# Mutating a nanobody against a Desulfobacula outer membrane protein

The target is predicted outer membrane protein A from Desulfobacula, possibly a single domain of it.

Target sequence: MIQKTALLVWVAFLVSTSFLWADEVRFQTTSDEMVKELTRPPVKYRSFTSKKRTIAVAERINNKMEKTIVVVDENLDVPKLKIRIEFDYDSSALKKSSYTLLKEVGTALMSNAIKDKTIMINGHTDSDGTQAYNLKLSFDRADSVKAYLIAAFNLPENKLQIRGYGELLPLKPNTSTDNKQINRRVEFEIVNR

Starting nanobody, numbered sequentially along the chain: QVQLVESGGGLVQAGGSLRLSCAASGSSISTANMGWYRQAPGKERELVAAIFPYDITRYADSVKGRFTISRDNAKNTVYLQMNSLKPEDTAVYYCNFKGKIYSGSYSYWASYWGKGTPVTVSS

All structures and binding outcomes here come from prediction, and none has been measured.

## Lys98Arg

What does Lys98Arg, in the binder's CDR3, do to the starting design? Predicted affinity increases. Lysine only grazes target Ala151, whereas arginine rests against it and forms a salt bridge with target Glu157. Both are positive, so the gain probably comes from arginine's longer reach and broad charged tip. This variant becomes the reference, the design that further mutations are made on and compared with.

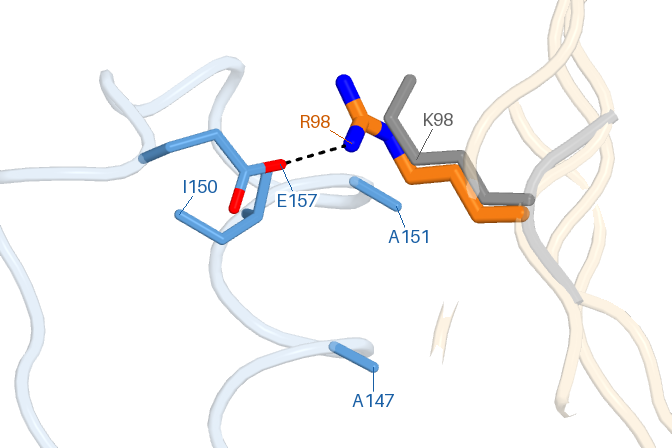
Lys98Arg, with the old side chain in gray, the new one in orange, and target Ala147, Ile150, Ala151 and Glu157 in blue. The close-ups each come from a single predicted structure, whose polar contacts are dashed; a bond that most other predictions lack is treated as absent in the text.

## Arg58His

How does Arg58His fare in CDR2? It is disfavored by the calculation. Histidine keeps the hydrogen bond to the backbone of target Ala152 and removes a positive charge from beside target Lys103. However, contact with target Phe153 disappears, and binder Asn33 and Arg98 no longer sit snugly against target Ala151. These losses may outweigh the relief from repulsion. The reference stands.

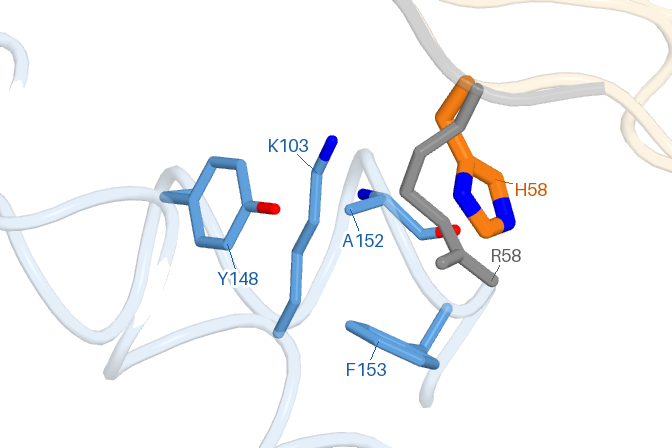
Arg58His beside target Lys103, Tyr148, Ala152 and Phe153.

## Arg58Asn, Ile101Arg and Tyr108Gly

What if Arg58Asn comes with Ile101Arg and Tyr108Gly in CDR3? The predicted effect is positive. Asn58 stays against target Ala152 and removes the like charge near Lys103, but gives up the hydrogen bond and the Phe153 contact. Binder position 101 has no stable partner before or after. Gly108 brushes target Arg60 and Asp143, where tyrosine had no lasting contact, and binder Tyr106 now meets target Asn63.

The packing against target Phe153 and Ala151 lost with His58 is lost here too, so those contacts alone cannot explain both outcomes. No single mutation can take the credit, and all three enter the reference.

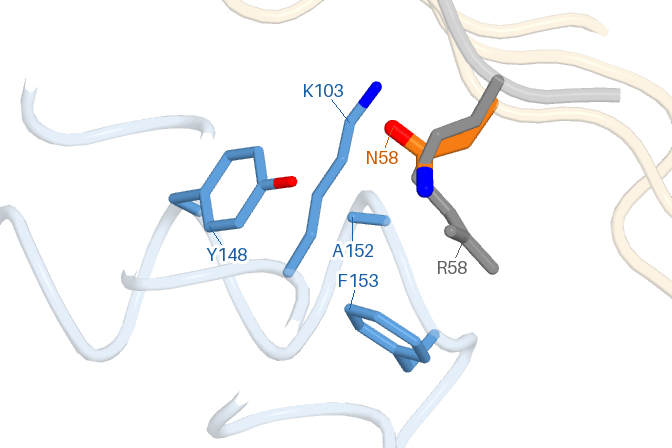
Arg58Asn beside target Lys103, Tyr148, Ala152 and Phe153.

## Arg98Tyr

What follows from Arg98Tyr in CDR3? Predicted affinity decreases. In the reference, Arg98 lies against target Ile150 and pairs with Glu157. Tyrosine contacts target Ile150 and Ala147 but cannot form the salt bridge. Lysine also lacked that bridge, which suggests it is what sets arginine apart. Arg98 stays.

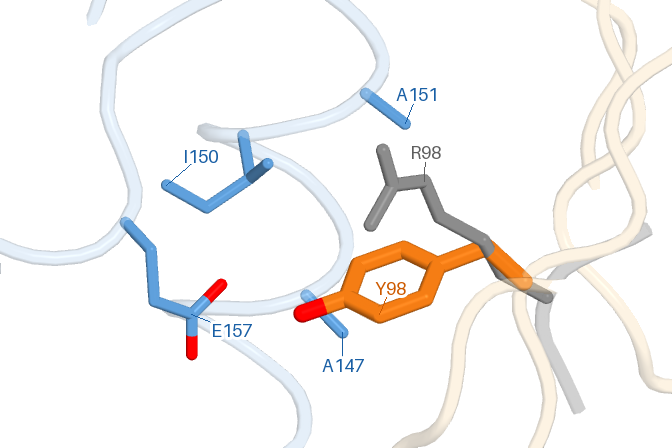
Arg98Tyr among target Ala147, Ile150, Ala151 and Glu157.

## Tyr54Lys, Tyr106His and Gly108Asn

How do Tyr54Lys in CDR2 and Tyr106His and Gly108Asn in CDR3 work together? They are predicted to diminish binding sharply. Tyr54 lies against target Lys95, Lys96 and Tyr99. Lysine keeps only Lys96, while adding a salt bridge to target Asp88 and a hydrogen bond to the Leu94 backbone.

His106 trades target Asn63 for glancing contact with Lys64 and Met65, and Asn108 merely skims the surface. Binder Tyr37, Leu47 and Arg98 gain packing, yet this does not compensate. Losing the Tyr54 ring is a plausible cause, though this step does not isolate it. None of the mutations is kept.

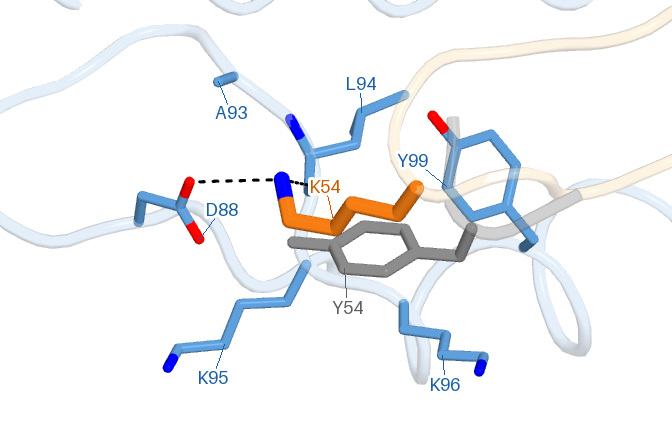
Tyr54Lys with target Asp88, Leu94, Lys95, Lys96 and Tyr99.

## Phe52His, Tyr54Trp and Tyr106Asn

What happens with Phe52His and Tyr54Trp in CDR2, plus Tyr106Asn? Predicted affinity is far lower, and the reference is unchanged. The variant cannot be placed reliably, so its contacts are unknown. Binder Phe52 normally occupies a largely nonpolar patch of target Tyr99, Tyr148, Ala151 and Ala152. Histidine may be too polar for it, although the bulkier Trp54 or the change beside target Asn63 could also be responsible.

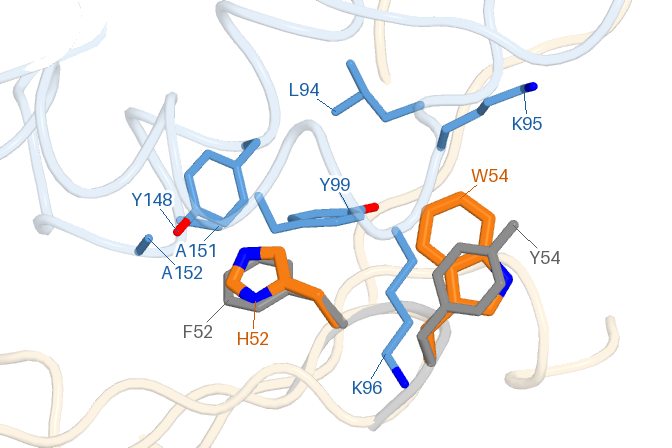
Tyr54Trp and Phe52His, overlaid on the reference pose, near target Lys95, Lys96, Tyr99, Tyr148, Ala151 and Ala152.

## Tyr54Lys

What does Tyr54Lys do alone? Its predicted effect is negative. Lysine again reaches target Asp88 and the Leu94 backbone, this time staying against both Lys95 and Lys96, and binder Leu47 gains contact with target Ala152. The missing partner is target Tyr99.

Aromatic contact seems to be worth more here than the new polar bonds, and a positive charge beside two target lysines may carry its own cost. The drop is smaller than when Tyr106His and Gly108Asn are included, so one or both probably add harm. Tyr54 is retained.

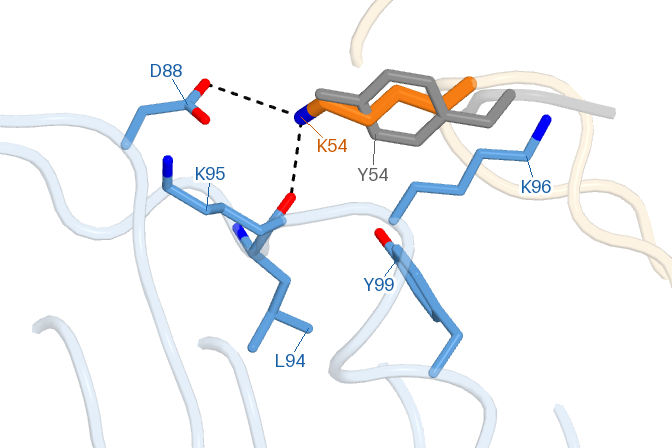
Tyr54Lys near target Asp88, Leu94, Lys95, Lys96 and Tyr99.

## Tyr54Gly, Asn58Asp and Trp109Phe

Where do Tyr54Gly, Asn58Asp and Trp109Phe lead? The set is strongly disfavored by the calculation and is dropped, with no dependable model of the complex. Glycine removes the ring beside target Tyr99, and aspartate brings a charge next to target Ala152. In CDR3, phenylalanine offers less surface than the tryptophan covering target Asp143, Ser144 and Ala147. Any of these could matter.

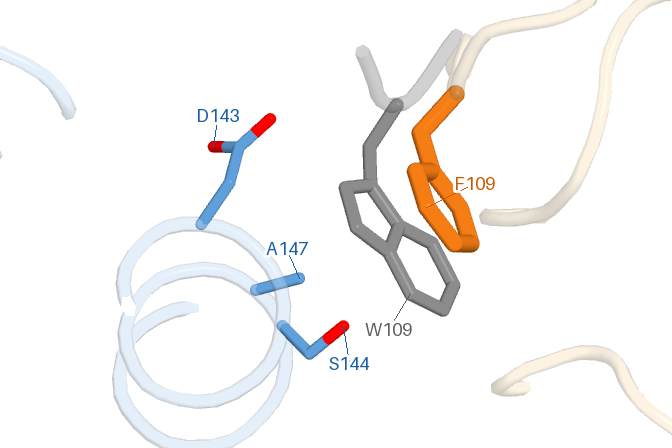
Trp109Phe, superimposed on the reference pose, with target Asp143, Ser144 and Ala147.

## Pro53Ser, Tyr54His and Thr57Gln

How does the design respond to Pro53Ser, Tyr54His and Thr57Gln, all in CDR2? Predicted affinity decreases steeply. Ser53 hydrogen-bonds to target Tyr99, which proline only brushed. His54 bonds to the backbone of target Leu94 and stays against Lys95 and Lys96, while binder Lys100 gains a salt bridge with target Asp140.

However, position 54 loses target Tyr99, and position 57 loses its backbone hydrogen bond to target Lys103. The new polar contacts apparently cannot replace these, and the reference holds.

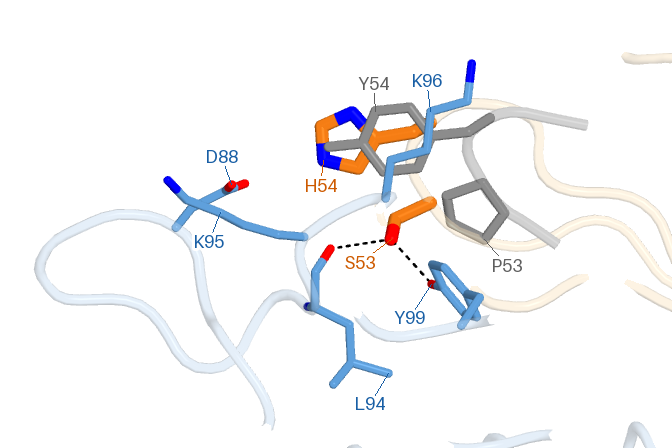
Tyr54His and Pro53Ser with target Asp88, Leu94, Lys95, Lys96 and Tyr99.

## Tyr54Val, Thr57Asn and Tyr106Asp

What about Tyr54Val, Thr57Asn and Tyr106Asp? The predicted effect is strongly negative, and all are discarded. Valine is probably too short to span target Lys95, Lys96 and Tyr99, while the other mutations alter the binder's partners for target Lys103 and Asn63. No trustworthy binding arrangement emerges, so the cause remains open.

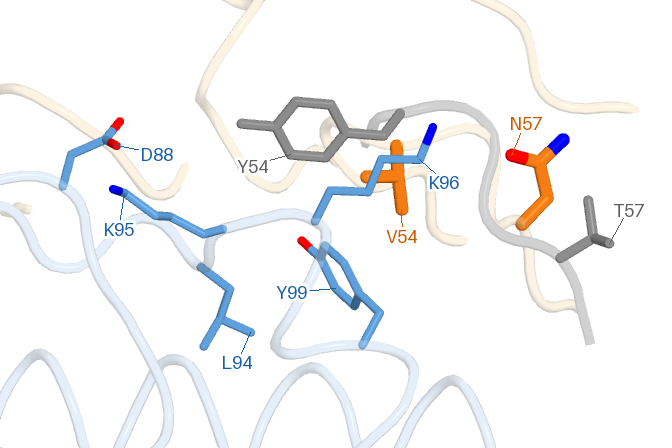
Tyr54Val and Thr57Asn, shown with target Asp88, Leu94, Lys95, Lys96 and Tyr99.

## Phe52Leu, Tyr54His and Ser107Asp

What comes of combining Phe52Leu, Tyr54His and Ser107Asp? Predicted affinity is much lower, and the binder's placement is uncertain. In the reference, CDR3 Ser107 hydrogen-bonds to target Asp140 and, through its backbone, to Arg60. An aspartate there might repel Asp140, but both CDR2 rings that meet target Tyr99 change too. Nothing is carried forward.

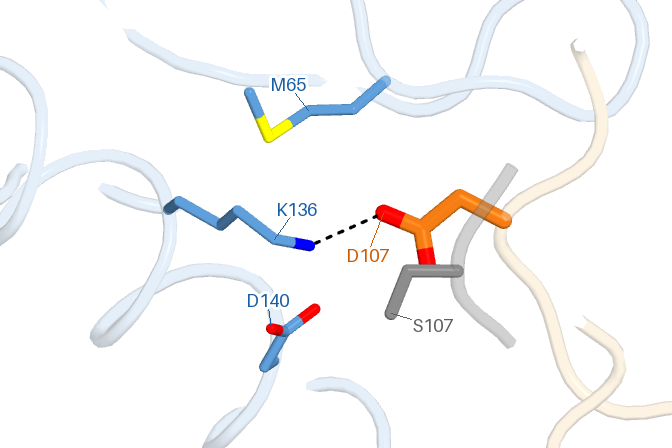
Ser107Asp with target Met65, Lys136 and Asp140.

## Tyr102Arg

How does Tyr102Arg in CDR3 compare with the reference? Predicted affinity is about the same. Neither side chain makes lasting contact with the target, which probably explains why so large a chemical change matters so little. Tyr102 remains.

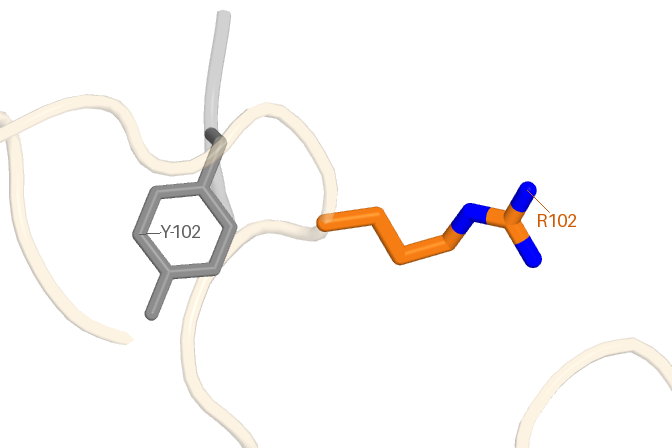
Tyr102Arg, with the old binder overlaid on the new pose and no target residue near enough to draw.

## Asn33Tyr

What is the effect of Asn33Tyr in CDR1? It is predicted to boost binding. Asparagine only just reaches target Ala147, Tyr148 and Ala151, whereas tyrosine settles against all three. Small alanines leave room on this helical surface, and the larger ring plausibly fills it. Tyr33 joins the reference.

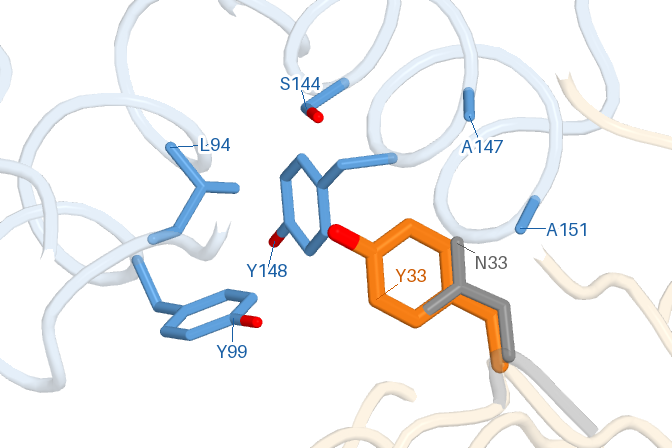
Asn33Tyr with target Tyr99, Ser144, Ala147, Tyr148 and Ala151.

## Tyr106Leu

What does Tyr106Leu do in CDR3? The predicted effect is roughly neutral. Leucine meets target Asn63 more lightly than tyrosine does, but neighboring binder Ser107 gains hydrogen bonding to the Asn63 backbone. The loss and gain may cancel, and the reference keeps Tyr106.

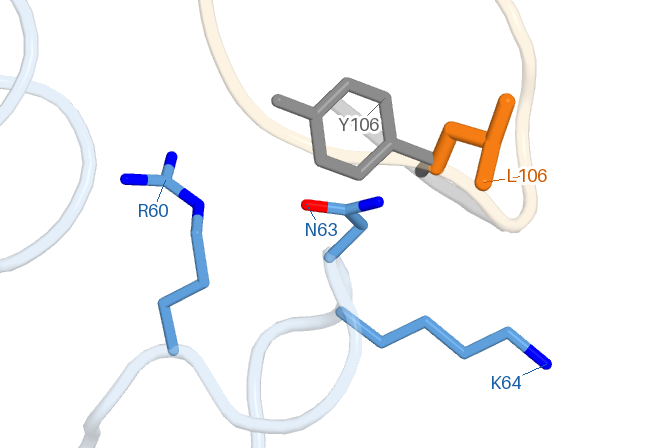
Tyr106Leu near target Arg60, Asn63 and Lys64.

## Thr57Asp, Tyr106Trp and Ser107Trp

How do Thr57Asp, Tyr106Trp and Ser107Trp fare together? They are disfavored by the calculation. Asp57 preserves the backbone hydrogen bond to target Lys103 without adding a salt bridge. Trp106 exchanges close contact with target Asn63 for a loose approach to Asn63, Lys64 and Met65. Trp107 leans on target Asp140, whereas serine in the current reference only skims that area. The loop may accommodate two bulky rings poorly, but the contacts give no clear cause. The set is not adopted.

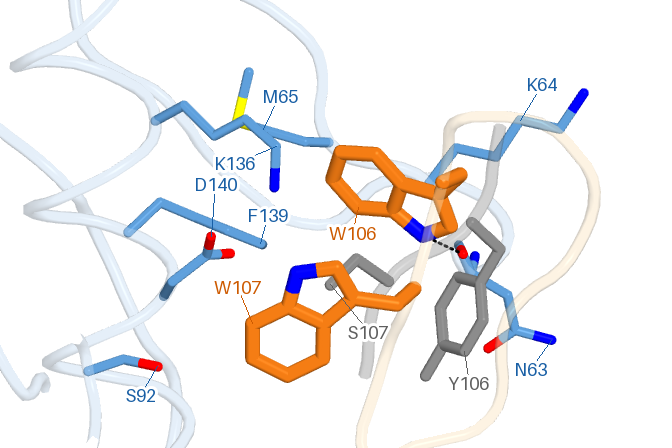
Tyr106Trp and Ser107Trp with target Asn63, Lys64, Met65, Lys136 and Asp140.

## Phe52Tyr, Pro53Met and Tyr106Pro

What results from Phe52Tyr, Pro53Met and Tyr106Pro? They are predicted to diminish binding greatly, and no reliable complex is obtained. Tyr52 would bring a hydroxyl to the nonpolar patch around target Ala151 and Ala152, while removing one proline and adding another could reshape CDR2 and CDR3. This step cannot separate those possibilities, and the reference stays.

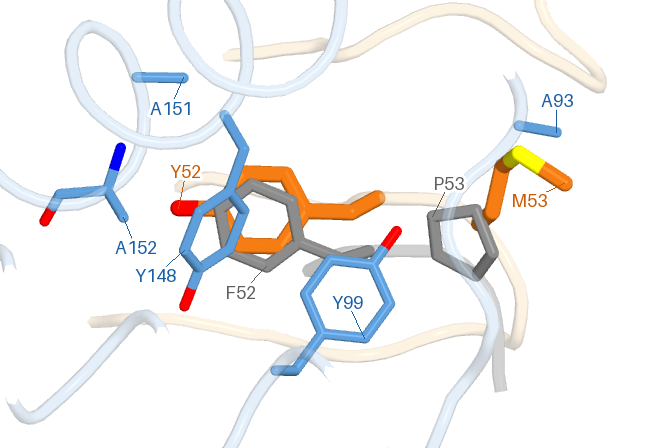
Phe52Tyr and Pro53Met with target Tyr99, Tyr148, Ala151 and Ala152.

## The resulting design

The best design carries Asn33Tyr, Arg58Asn, Lys98Arg, Ile101Arg and Tyr108Gly. Its predicted affinity is far higher than that of the starting nanobody, and its interface is modelled with confidence.

Final sequence: QVQLVESGGGLVQAGGSLRLSCAASGSSISTAYMGWYRQAPGKERELVAAIFPYDITNYADSVKGRFTISRDNAKNTVYLQMNSLKPEDTAVYYCNFRGKRYSGSYSGWASYWGKGTPVTVSS

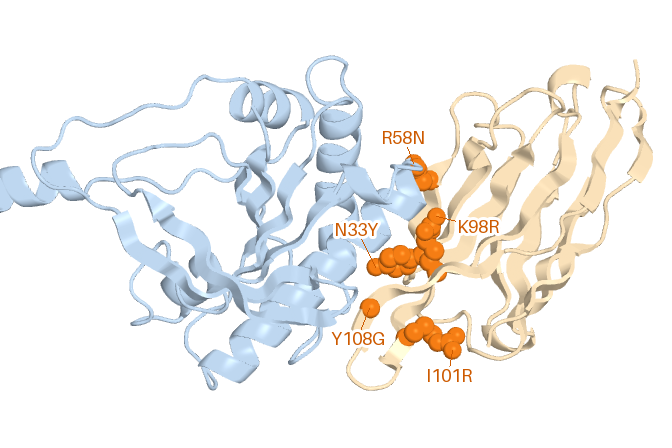
The whole final complex, with the target in pale blue, the binder in pale orange and the side chains that differ from the start as orange spheres.

## What this target wants from a binder

The predictions favor aromatic side chains against the target's helices. Binder Tyr33 and Phe52 cover the patch around target Tyr148 and Ala151. Binder Tyr54 lies against target Lys95, Lys96 and Tyr99, with binder Ile56 also meeting Tyr99, and binder Trp109 covers target Asp143, Ser144 and Ala147. Single mutations support the tyrosines at 33 and 54, while the case for Phe52 and Trp109 rests on contacts and combined mutations.

Around these rings, the calculation favors arginine at binder position 98, where it reaches target Glu157. The best model also has hydrogen bonds from binder Lys100 to target Ser92, from the binder's Thr57 backbone to target Lys103, and from binder Asn58 to the backbone of target Ala152. Asn58, Arg101 and Gly108 are supported only as a group.

The predictions argue against histidine at binder position 58, tyrosine at 98, and trading the Tyr54 ring for extra polar bonds. Every variant lacking Tyr54 has lower predicted affinity. Binder positions 102 and 106 look more forgiving, at least toward arginine and leucine respectively.